# Mutating a helical minibinder against RaiA

The target is RaiA, a ribosome-associated translation inhibitor from a Marinimicrobia bacterium. The sequence used here may represent a single domain of the protein.

Target sequence: MNINFTARHFRAPDDLRDYAKDAVVRFEKHFDRIDQCEIVMLHENSVFMTEINLHIPQHDLYAKSSSPNGFKSIQGCIDKISSQIVKIVDQWKKHR

The starting design is an 85-residue minibinder: SSKEREREAYKRINKKMLEFFKAIMAFERGEASIEELIKAMLELLKALKKDLPLLSPDRREFNTNQARAFFADAKQAIEEKAKAQ

In silico complex, binder last:
Amino acid sequence: MNINFTARHFRAPDDLRDYAKDAVVRFEKHFDRIDQCEIVMLHENSVFMTEINLHIPQHDLYAKSSSPNGFKSIQGCIDKISSQIVKIVDQWKKHR
Amino acid sequence: SSKEREREAYKRINKKMLEFFKAIMAFERGEASIEELIKAMLELLKALKKDLPLLSPDRREFNTNQARAFFADAKQAIEEKAKAQ
């Protein structure tokens, strides 16, 4: 999987970037192949906005989350994408 | 060197920030006690007192703003638990 992390208008500490990348790597347990994941963080007016695009065969998953807490903005996206993955996996179990 | 001391201070502060964030999440999920949350908060405060003055102005502002957001999140988590009782 190719993971691209971009921070706009601030310099992301290593721990913040690594938190985001490690969380996204865990999505690989649900799919044979993830093509790409794009993580963009914007910091403006004391608020972080995180966007995550996860590209897998036949699906593009997207989430956006904002918080004054940079880690929380990442976690909000992770939770939203995890919910979308659960729906996809449930659909596969019901259909063949 | 001065730059090495700043780099190490930045690493220590951001590690404690992450630990506090994890403590807040664990407390919200009922997996950690209020005492564990307070301990993580005190560890962050200790790191800020020691290391914040060693940072460049931009990094100092960044970590100050993040700490404020974390303290607000912790306060809200405690208040939500109190309301649930």

The site combines helical target residues (D15, Y19, F71, K72, Q75), loop residues (F10, P13, P68, N69) and F48 on a strand. Binder helix 1 runs past target P13, D15, Y19 and F71, while binder helix 3 covers F48 and the region from P68 to K72. All structures and binding effects here come from computational prediction, and none has been measured.

## L18R/E80K

Predicted effect on affinity, L18R/E80K: strongly beneficial. In the starting design, binder L18 on helix 1 packs against target Y19 and F71. Arginine keeps both contacts, reaches target D15, and forms salt bridges with target D15 and D22. Binder M25 also picks up target Y19.

Arginine plausibly suits this spot because its aliphatic stem can lie against the rings while its charged tip meets nearby acids. Binder position 80, on helix 3, makes no lasting contact as either residue. The contacts therefore point to L18R, although neither mutation is tested alone. Both are carried forward.

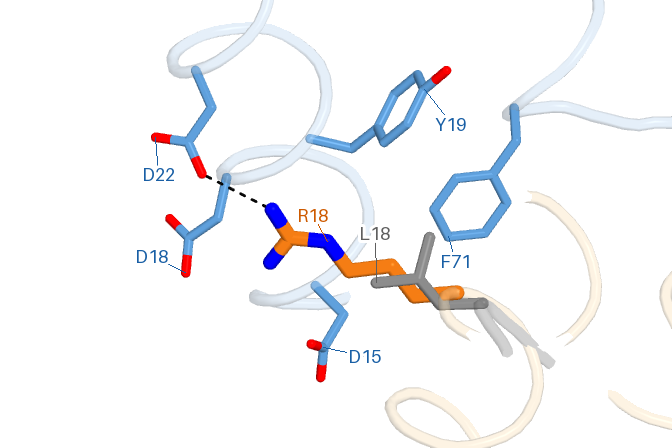
L18R beside target D15, D18, Y19, D22 and F71, with the old side chain in gray, the new one in orange and target residues in blue. Each close-up shows one of several predicted models, with close polar atoms joined by dashes; the text goes by what most predictions agree on, which may be fewer bonds.

## K15R

With K15R included, the binder is expected to outbind the best design so far. In that design, binder K15 on helix 1 only grazes target D15. Arginine rests against the aspartate and makes a backbone hydrogen bond with it. The charge is unchanged, so the gain may come from the longer reach and broader tip of arginine. K15R is kept.

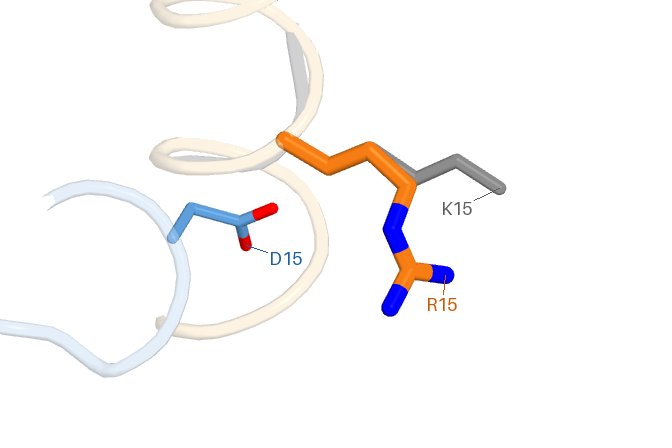
K15R and target D15.

## M25T/R59E

The prediction for M25T/R59E is strongly unfavorable for binding. Binder M25 on helix 1 lies against target Y19 and Q75, and binder R59 on helix 3 sits near the like-charged target R11. The variant cannot be placed reliably on the target, so there are no new contacts to inspect.

On charge alone, glutamate near target R11 should help, while threonine is shorter and less helix-friendly than methionine. The loss cannot be assigned to either mutation, and both are dropped.

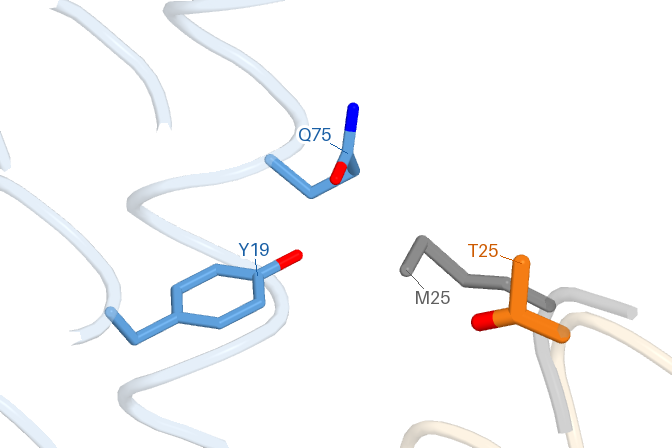
M25T with target Y19 and Q75.

## F70S

According to the model, F70S likely enhances binding. Binder F70 on helix 3 leans on target N69 and F71. Serine gives up that packing and hydrogen-bonds to N69, while binder M17 on helix 1 gains contact with target F71.

A small polar side chain seems a better partner for the asparagine, and removing the ring may let helix 1 settle against target F71. F70S joins L18R, E80K and K15R in the best design so far.

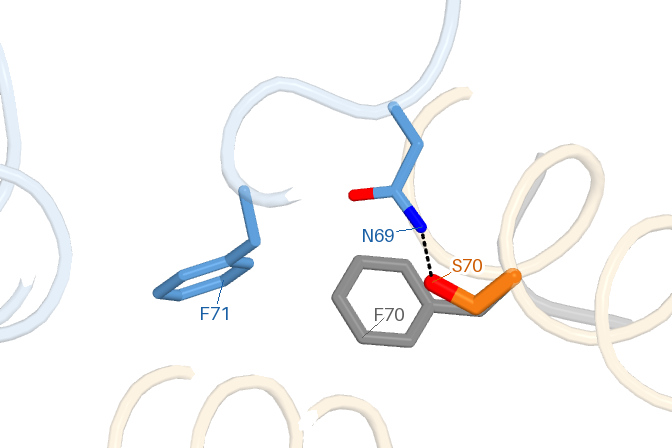
F70S with target N69 and F71.

## R18Q/N65Y

For R18Q/N65Y, the computed call on binding is strongly unfavorable. Glutamine at binder position 18 still touches target Y19 and F71, but trades the salt bridge with target D15 for a hydrogen bond to its backbone. On helix 3, tyrosine at position 65 packs against target S46, which asparagine only brushed. Binder K22 gains contact with target Y19, and binder F62 loses target H43.

Losing the positive charge is a reasonable explanation, but the bulky tyrosine could also disturb helix 3. Neither mutation is retained.

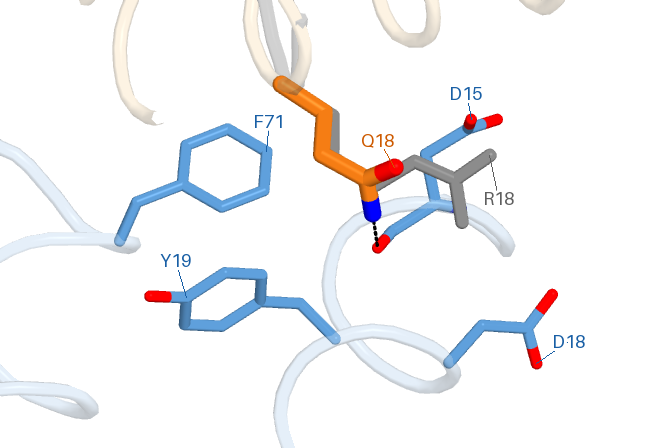
R18Q with target D15, D18, Y19 and F71.

## Y10W/F21T

If the binder acquires Y10W/F21T, the complex is predicted to be much less stable. Tryptophan at binder position 10 meets target P13 just as tyrosine does. Further along helix 1, F21 spans target Y19, F71, K72 and Q75. Threonine keeps only F71 and K72 and adds a hydrogen bond to target N69.

Binder M25 and E28 gain contacts with target K72, but binder R15 loses its backbone hydrogen bond to target D15, R18 stops packing on that residue, and binder A69 leaves target N69. This suggests that the binder sits differently, with a weaker hold around D15. The pair is set aside.

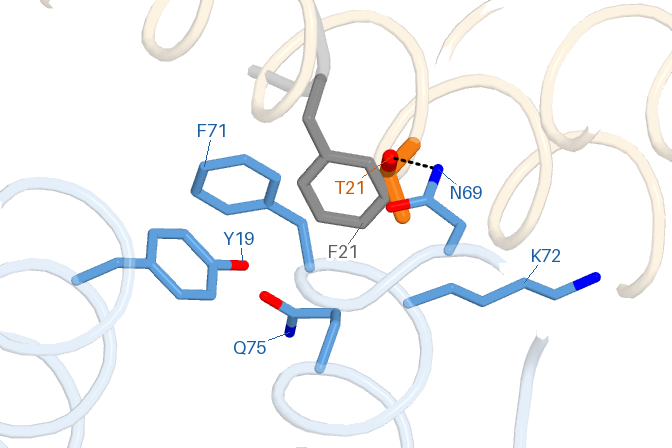
F21T with target Y19, N69, F71, K72 and Q75.

## M25V

Effect on affinity, M25V: none expected. Binder M25 now rests on target Q75. Valine makes only glancing contact with Q75 and Y19, while binder K22 gains packing on target Y19. A long side chain seems unnecessary here, so shortening alone is unlikely to explain the M25T/R59E result. M25 stays.

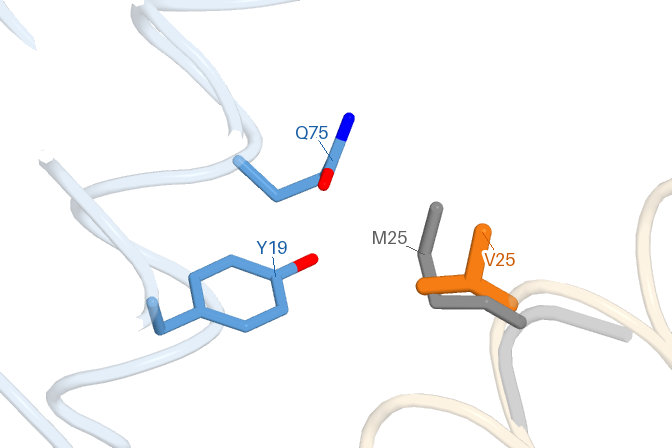
M25V with target Y19 and Q75.

## Q76L

With Q76L in place, the binder is predicted to track the best design so far closely. Binder Q76 on helix 3 just reaches target K72, and leucine has no persistent partner. The added hydrophobic surface apparently finds nothing to cover, and the mutation is not adopted.

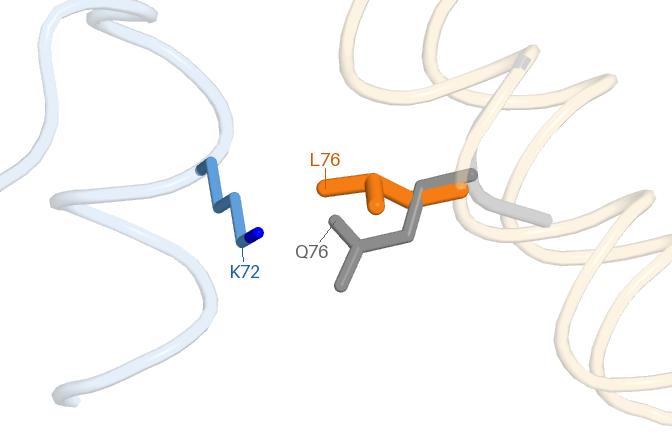
Q76L and target K72.

## R29K

The predicted effect of R29K on binding is null. Binder R29 on helix 1 skims target Q75, a contact that lysine does not maintain. The swap preserves charge and gives up only a marginal interaction, which probably explains the unchanged result. R29 stays.

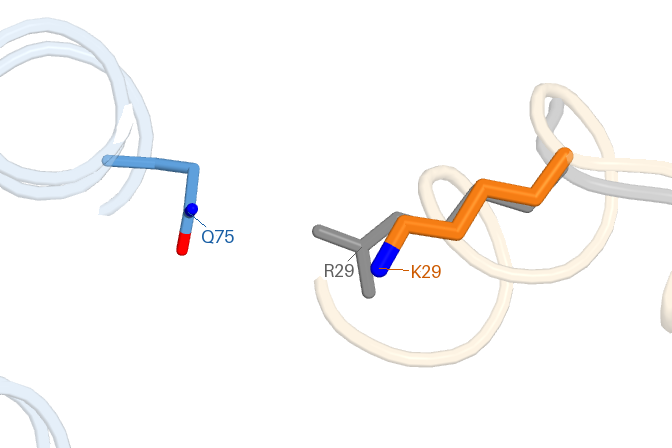
R29K and target Q75.

## Y10W

Going by the model, Y10W alone likely has no effect on binding. Either ring at binder position 10 lies against target P13, a common pairing of aromatic and proline, and the larger one gains no new partner. This points to F21T as the main liability in Y10W/F21T. Tyrosine is retained.

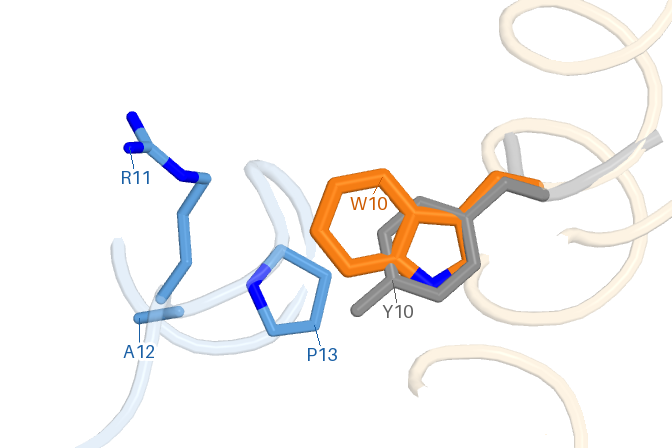
Y10W with target R11, A12 and P13.

## Q66N

Q66N receives a neutral computed call on binding. In the best design so far, binder Q66 on helix 3 hydrogen-bonds to the backbone of target G70. The shorter asparagine loses that bond and contacts target F48 instead. Either the two interactions are comparable or neither contributes much. Q66 stays.

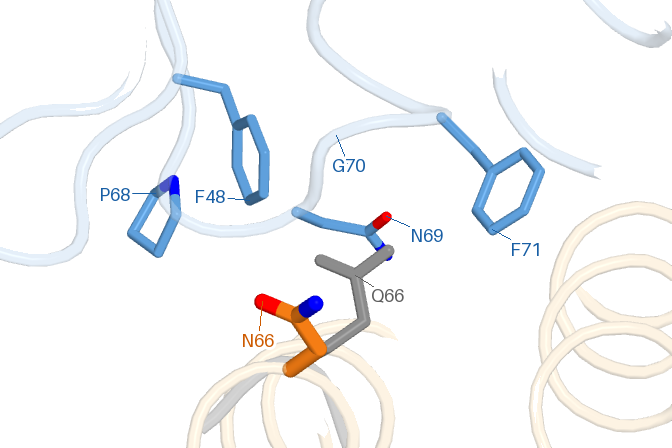
Q66N with target F48, P68, N69, G70 and F71.

## F21N/F62V

Should the binder take on F21N/F62V, the modelled complex becomes far less stable. Asparagine at binder position 21 keeps target F71 and hydrogen-bonds to target N69, but gives up Y19, K72 and Q75. On helix 3, binder F62 covers target F10, P13, H43 and F48, of which valine reaches only P13.

Binder Y10 and N14 also come away from target P13, and R15 loses its backbone hydrogen bond to target D15. New contacts from binder E28 to target K72, and from binder Q66 to target N69 and F71, evidently do not compensate. With two rings removed together, this variant alone cannot show which matters more. It is discarded.

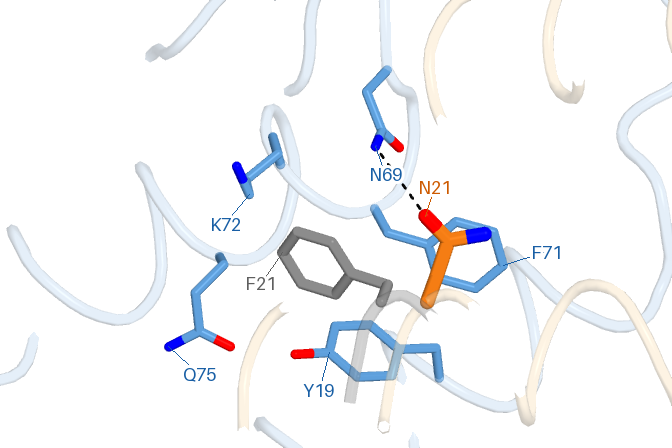
F21N with target Y19, N69, F71, K72 and Q75.

## N14R/F21Q

Expected effect on affinity, N14R/F21Q: strongly detrimental. Both positions lie on binder helix 1, where N14 sits against target P13 and F21 against target Y19, F71, K72 and Q75. The variant yields no trustworthy binding arrangement. One mutation puts a long, charged side chain beside the proline and the other replaces a ring with an amide, so either could be responsible. Neither is kept.

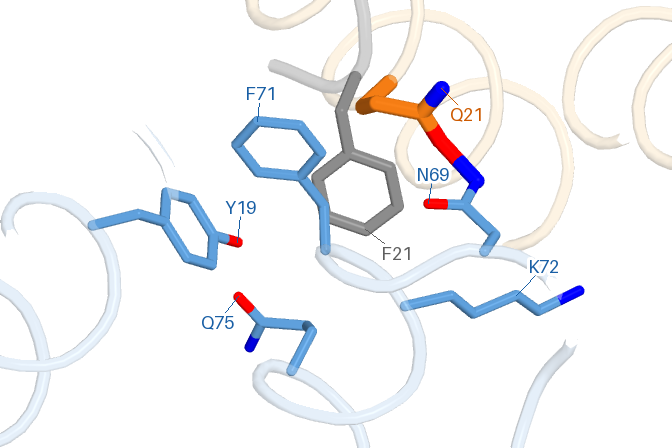
F21Q with target Y19, N69, F71, K72 and Q75.

## K22M

A binder carrying K22M is expected to match the best design so far. Lysine and methionine at this helix 1 position both make only faint contact with target Y19. Removing the charge brings no closer packing, which suggests a peripheral position. K22 stays.

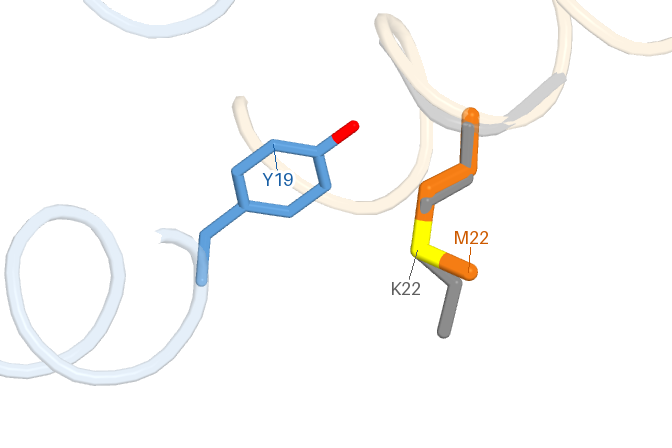
K22M and target Y19.

## F21I

F21I is predicted to have a strongly unfavorable effect on binding. Isoleucine keeps target K72 and Q75 but loses both target rings, Y19 and F71, and the binder shifts on the target. Binder M25 and E28 engage target K72, and binder R29 forms a salt bridge with target D79. Meanwhile, binder Y10 and N14 leave target P13, and R15 loses its backbone hydrogen bond to target D15.

Hydrophobicity alone is evidently not enough here. Isoleucine, like threonine, branches at the beta carbon, a shape that may fit poorly between the helix and target F71. F21 is retained.

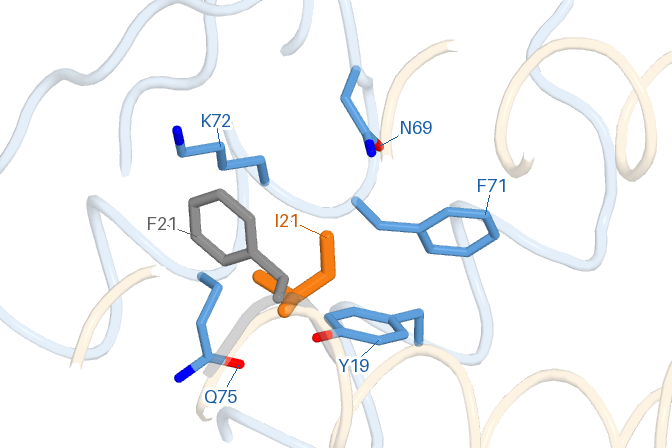
F21I with target Y19, N69, F71, K72 and Q75, with the old binder laid onto the new pose.

## N14K

The model indicates that N14K likely diminishes binding severely. Binder N14 fits against target P13, and with lysine there the model finds no dependable placement for the binder. The position may need a compact, uncharged residue, though no contacts are available to confirm this. The result also makes N14R a plausible cause of the N14R/F21Q loss, leaving the effect of F21Q open. N14 stays.

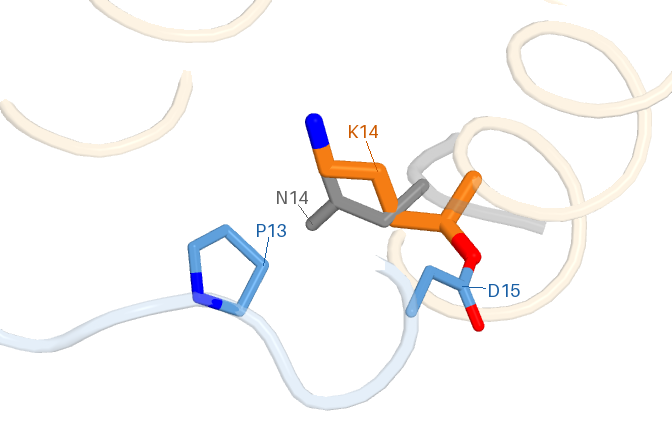
N14K with target P13 and D15.

## R18Y/F21E

The computed verdict on R18Y/F21E is strongly unfavorable, and the bound arrangement is too uncertain to interpret. Tyrosine at binder position 18 cannot reproduce the salt bridge to target D15. Glutamate at binder position 21 brings a negative charge to the spot where a ring lay against target Y19 and F71. Both are plausible costs that this variant cannot separate, and neither mutation is carried forward.

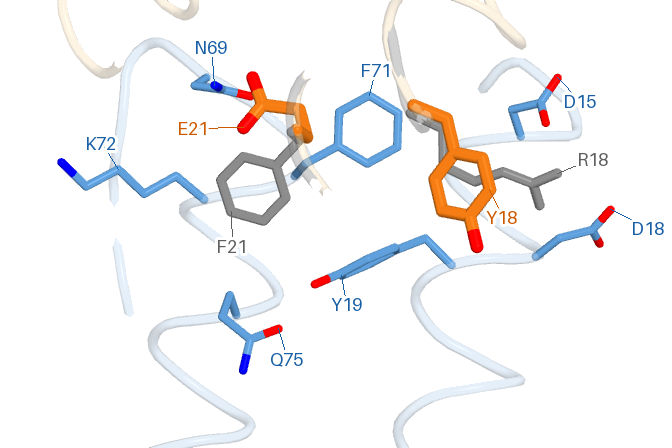
R18Y/F21E with target D15, D18, Y19, N69, F71, K72 and Q75, with the variant laid onto the earlier design's pose.

## F21N

Assuming the binder acquires F21N alone, the complex is predicted to be about as stable as before. Asparagine again touches target F71 and hydrogen-bonds to target N69. Binder M25 now packs on target F71 and K72, and binder E28 pairs with K72. These gains may offset the missing ring and three other lost contacts: binder F62 with target H43, binder S70 with target N69, and binder D73 with target K72.

A ring is thus not essential at position 21. Threonine also bonds to target N69, so that bond alone does not explain the tolerance. Unlike the threonine and isoleucine variants, this one preserves the contacts with target D15. It also implicates F62V in the F21N/F62V loss, at least when N21 is present. With no gain, F21 stays.

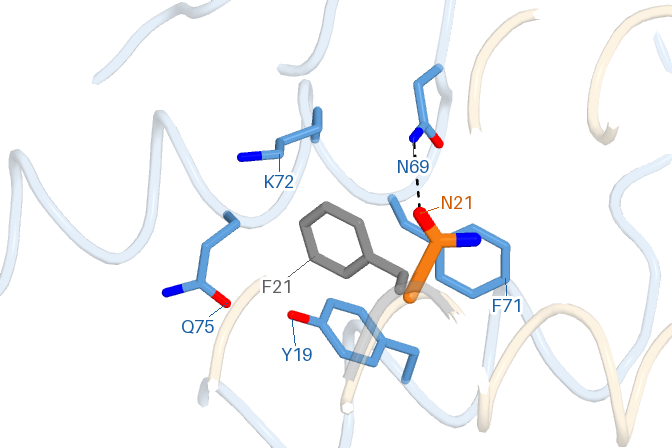
F21N with target Y19, N69, F71, K72 and Q75.

## Q66M

Predicted effect on affinity, Q66M: negligible. Methionine at binder position 66 exchanges the hydrogen bond to the target G70 backbone for packing against target F48, N69 and F71. Binder M17 loses its contact with target F71, so the new packing may partly just replace the old. The mutation is not adopted.

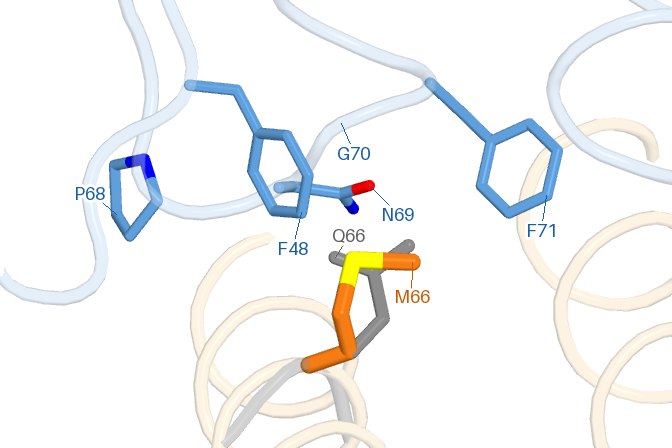
Q66M with target F48, P68, N69, G70 and F71.

## The final design

The best design overall carries K15R/L18R/F70S/E80K. It is predicted to bind far better than the starting design, and its interface is modelled with confidence.

Final sequence: SSKEREREAYKRINRKMREFFKAIMAFERGEASIEELIKAMLELLKALKKDLPLLSPDRREFNTNQARASFADAKQAIEKKAKAQ

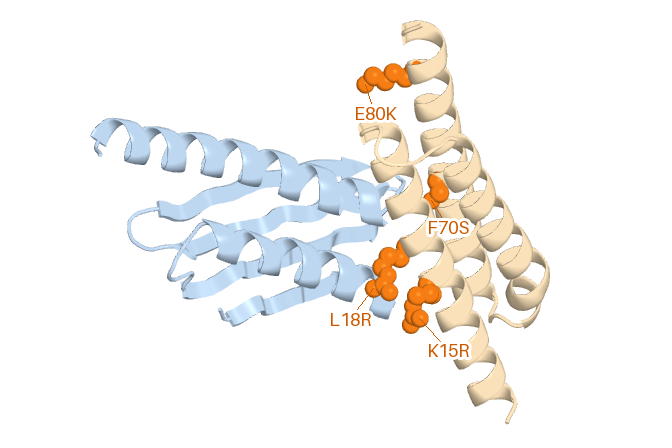
The whole final complex, with the target in pale blue, the binder in pale orange and the side chains that differ from the start as orange spheres.

## What this target wants from a binder

On helix 1, the predictions favor arginine at binder positions 15 and 18. Both form salt bridges with target D15 in the final model, and R18 also lies against target Y19 and F71. The evidence for R15 is direct, whereas position 18 only ever changes alongside another mutation. Target P13 is well served by the compact binder N14 and by tyrosine or tryptophan at position 10. At binder position 21, phenylalanine covers target Y19, F71, K72 and Q75, with asparagine a tolerated alternative.

On helix 3, the predictions favor keeping a large ring at binder position 62, over target F10, P13, H43 and F48. They also prefer the small, polar S70 to phenylalanine beside target N69. Binder A69 and D73 contact target P68, N69 and K72 between them, but their importance is untested.

The models argue against long cations at binder position 14, beta-branched residues at 21, removing the charge at 18, and shrinking 62 together with 21. The single substitutions tried at binder positions 22, 25, 29, 66 and 76 leave predicted binding about the same. Extra contacts near target K72 do not appear to make up for a loosened hold on target P13 and D15.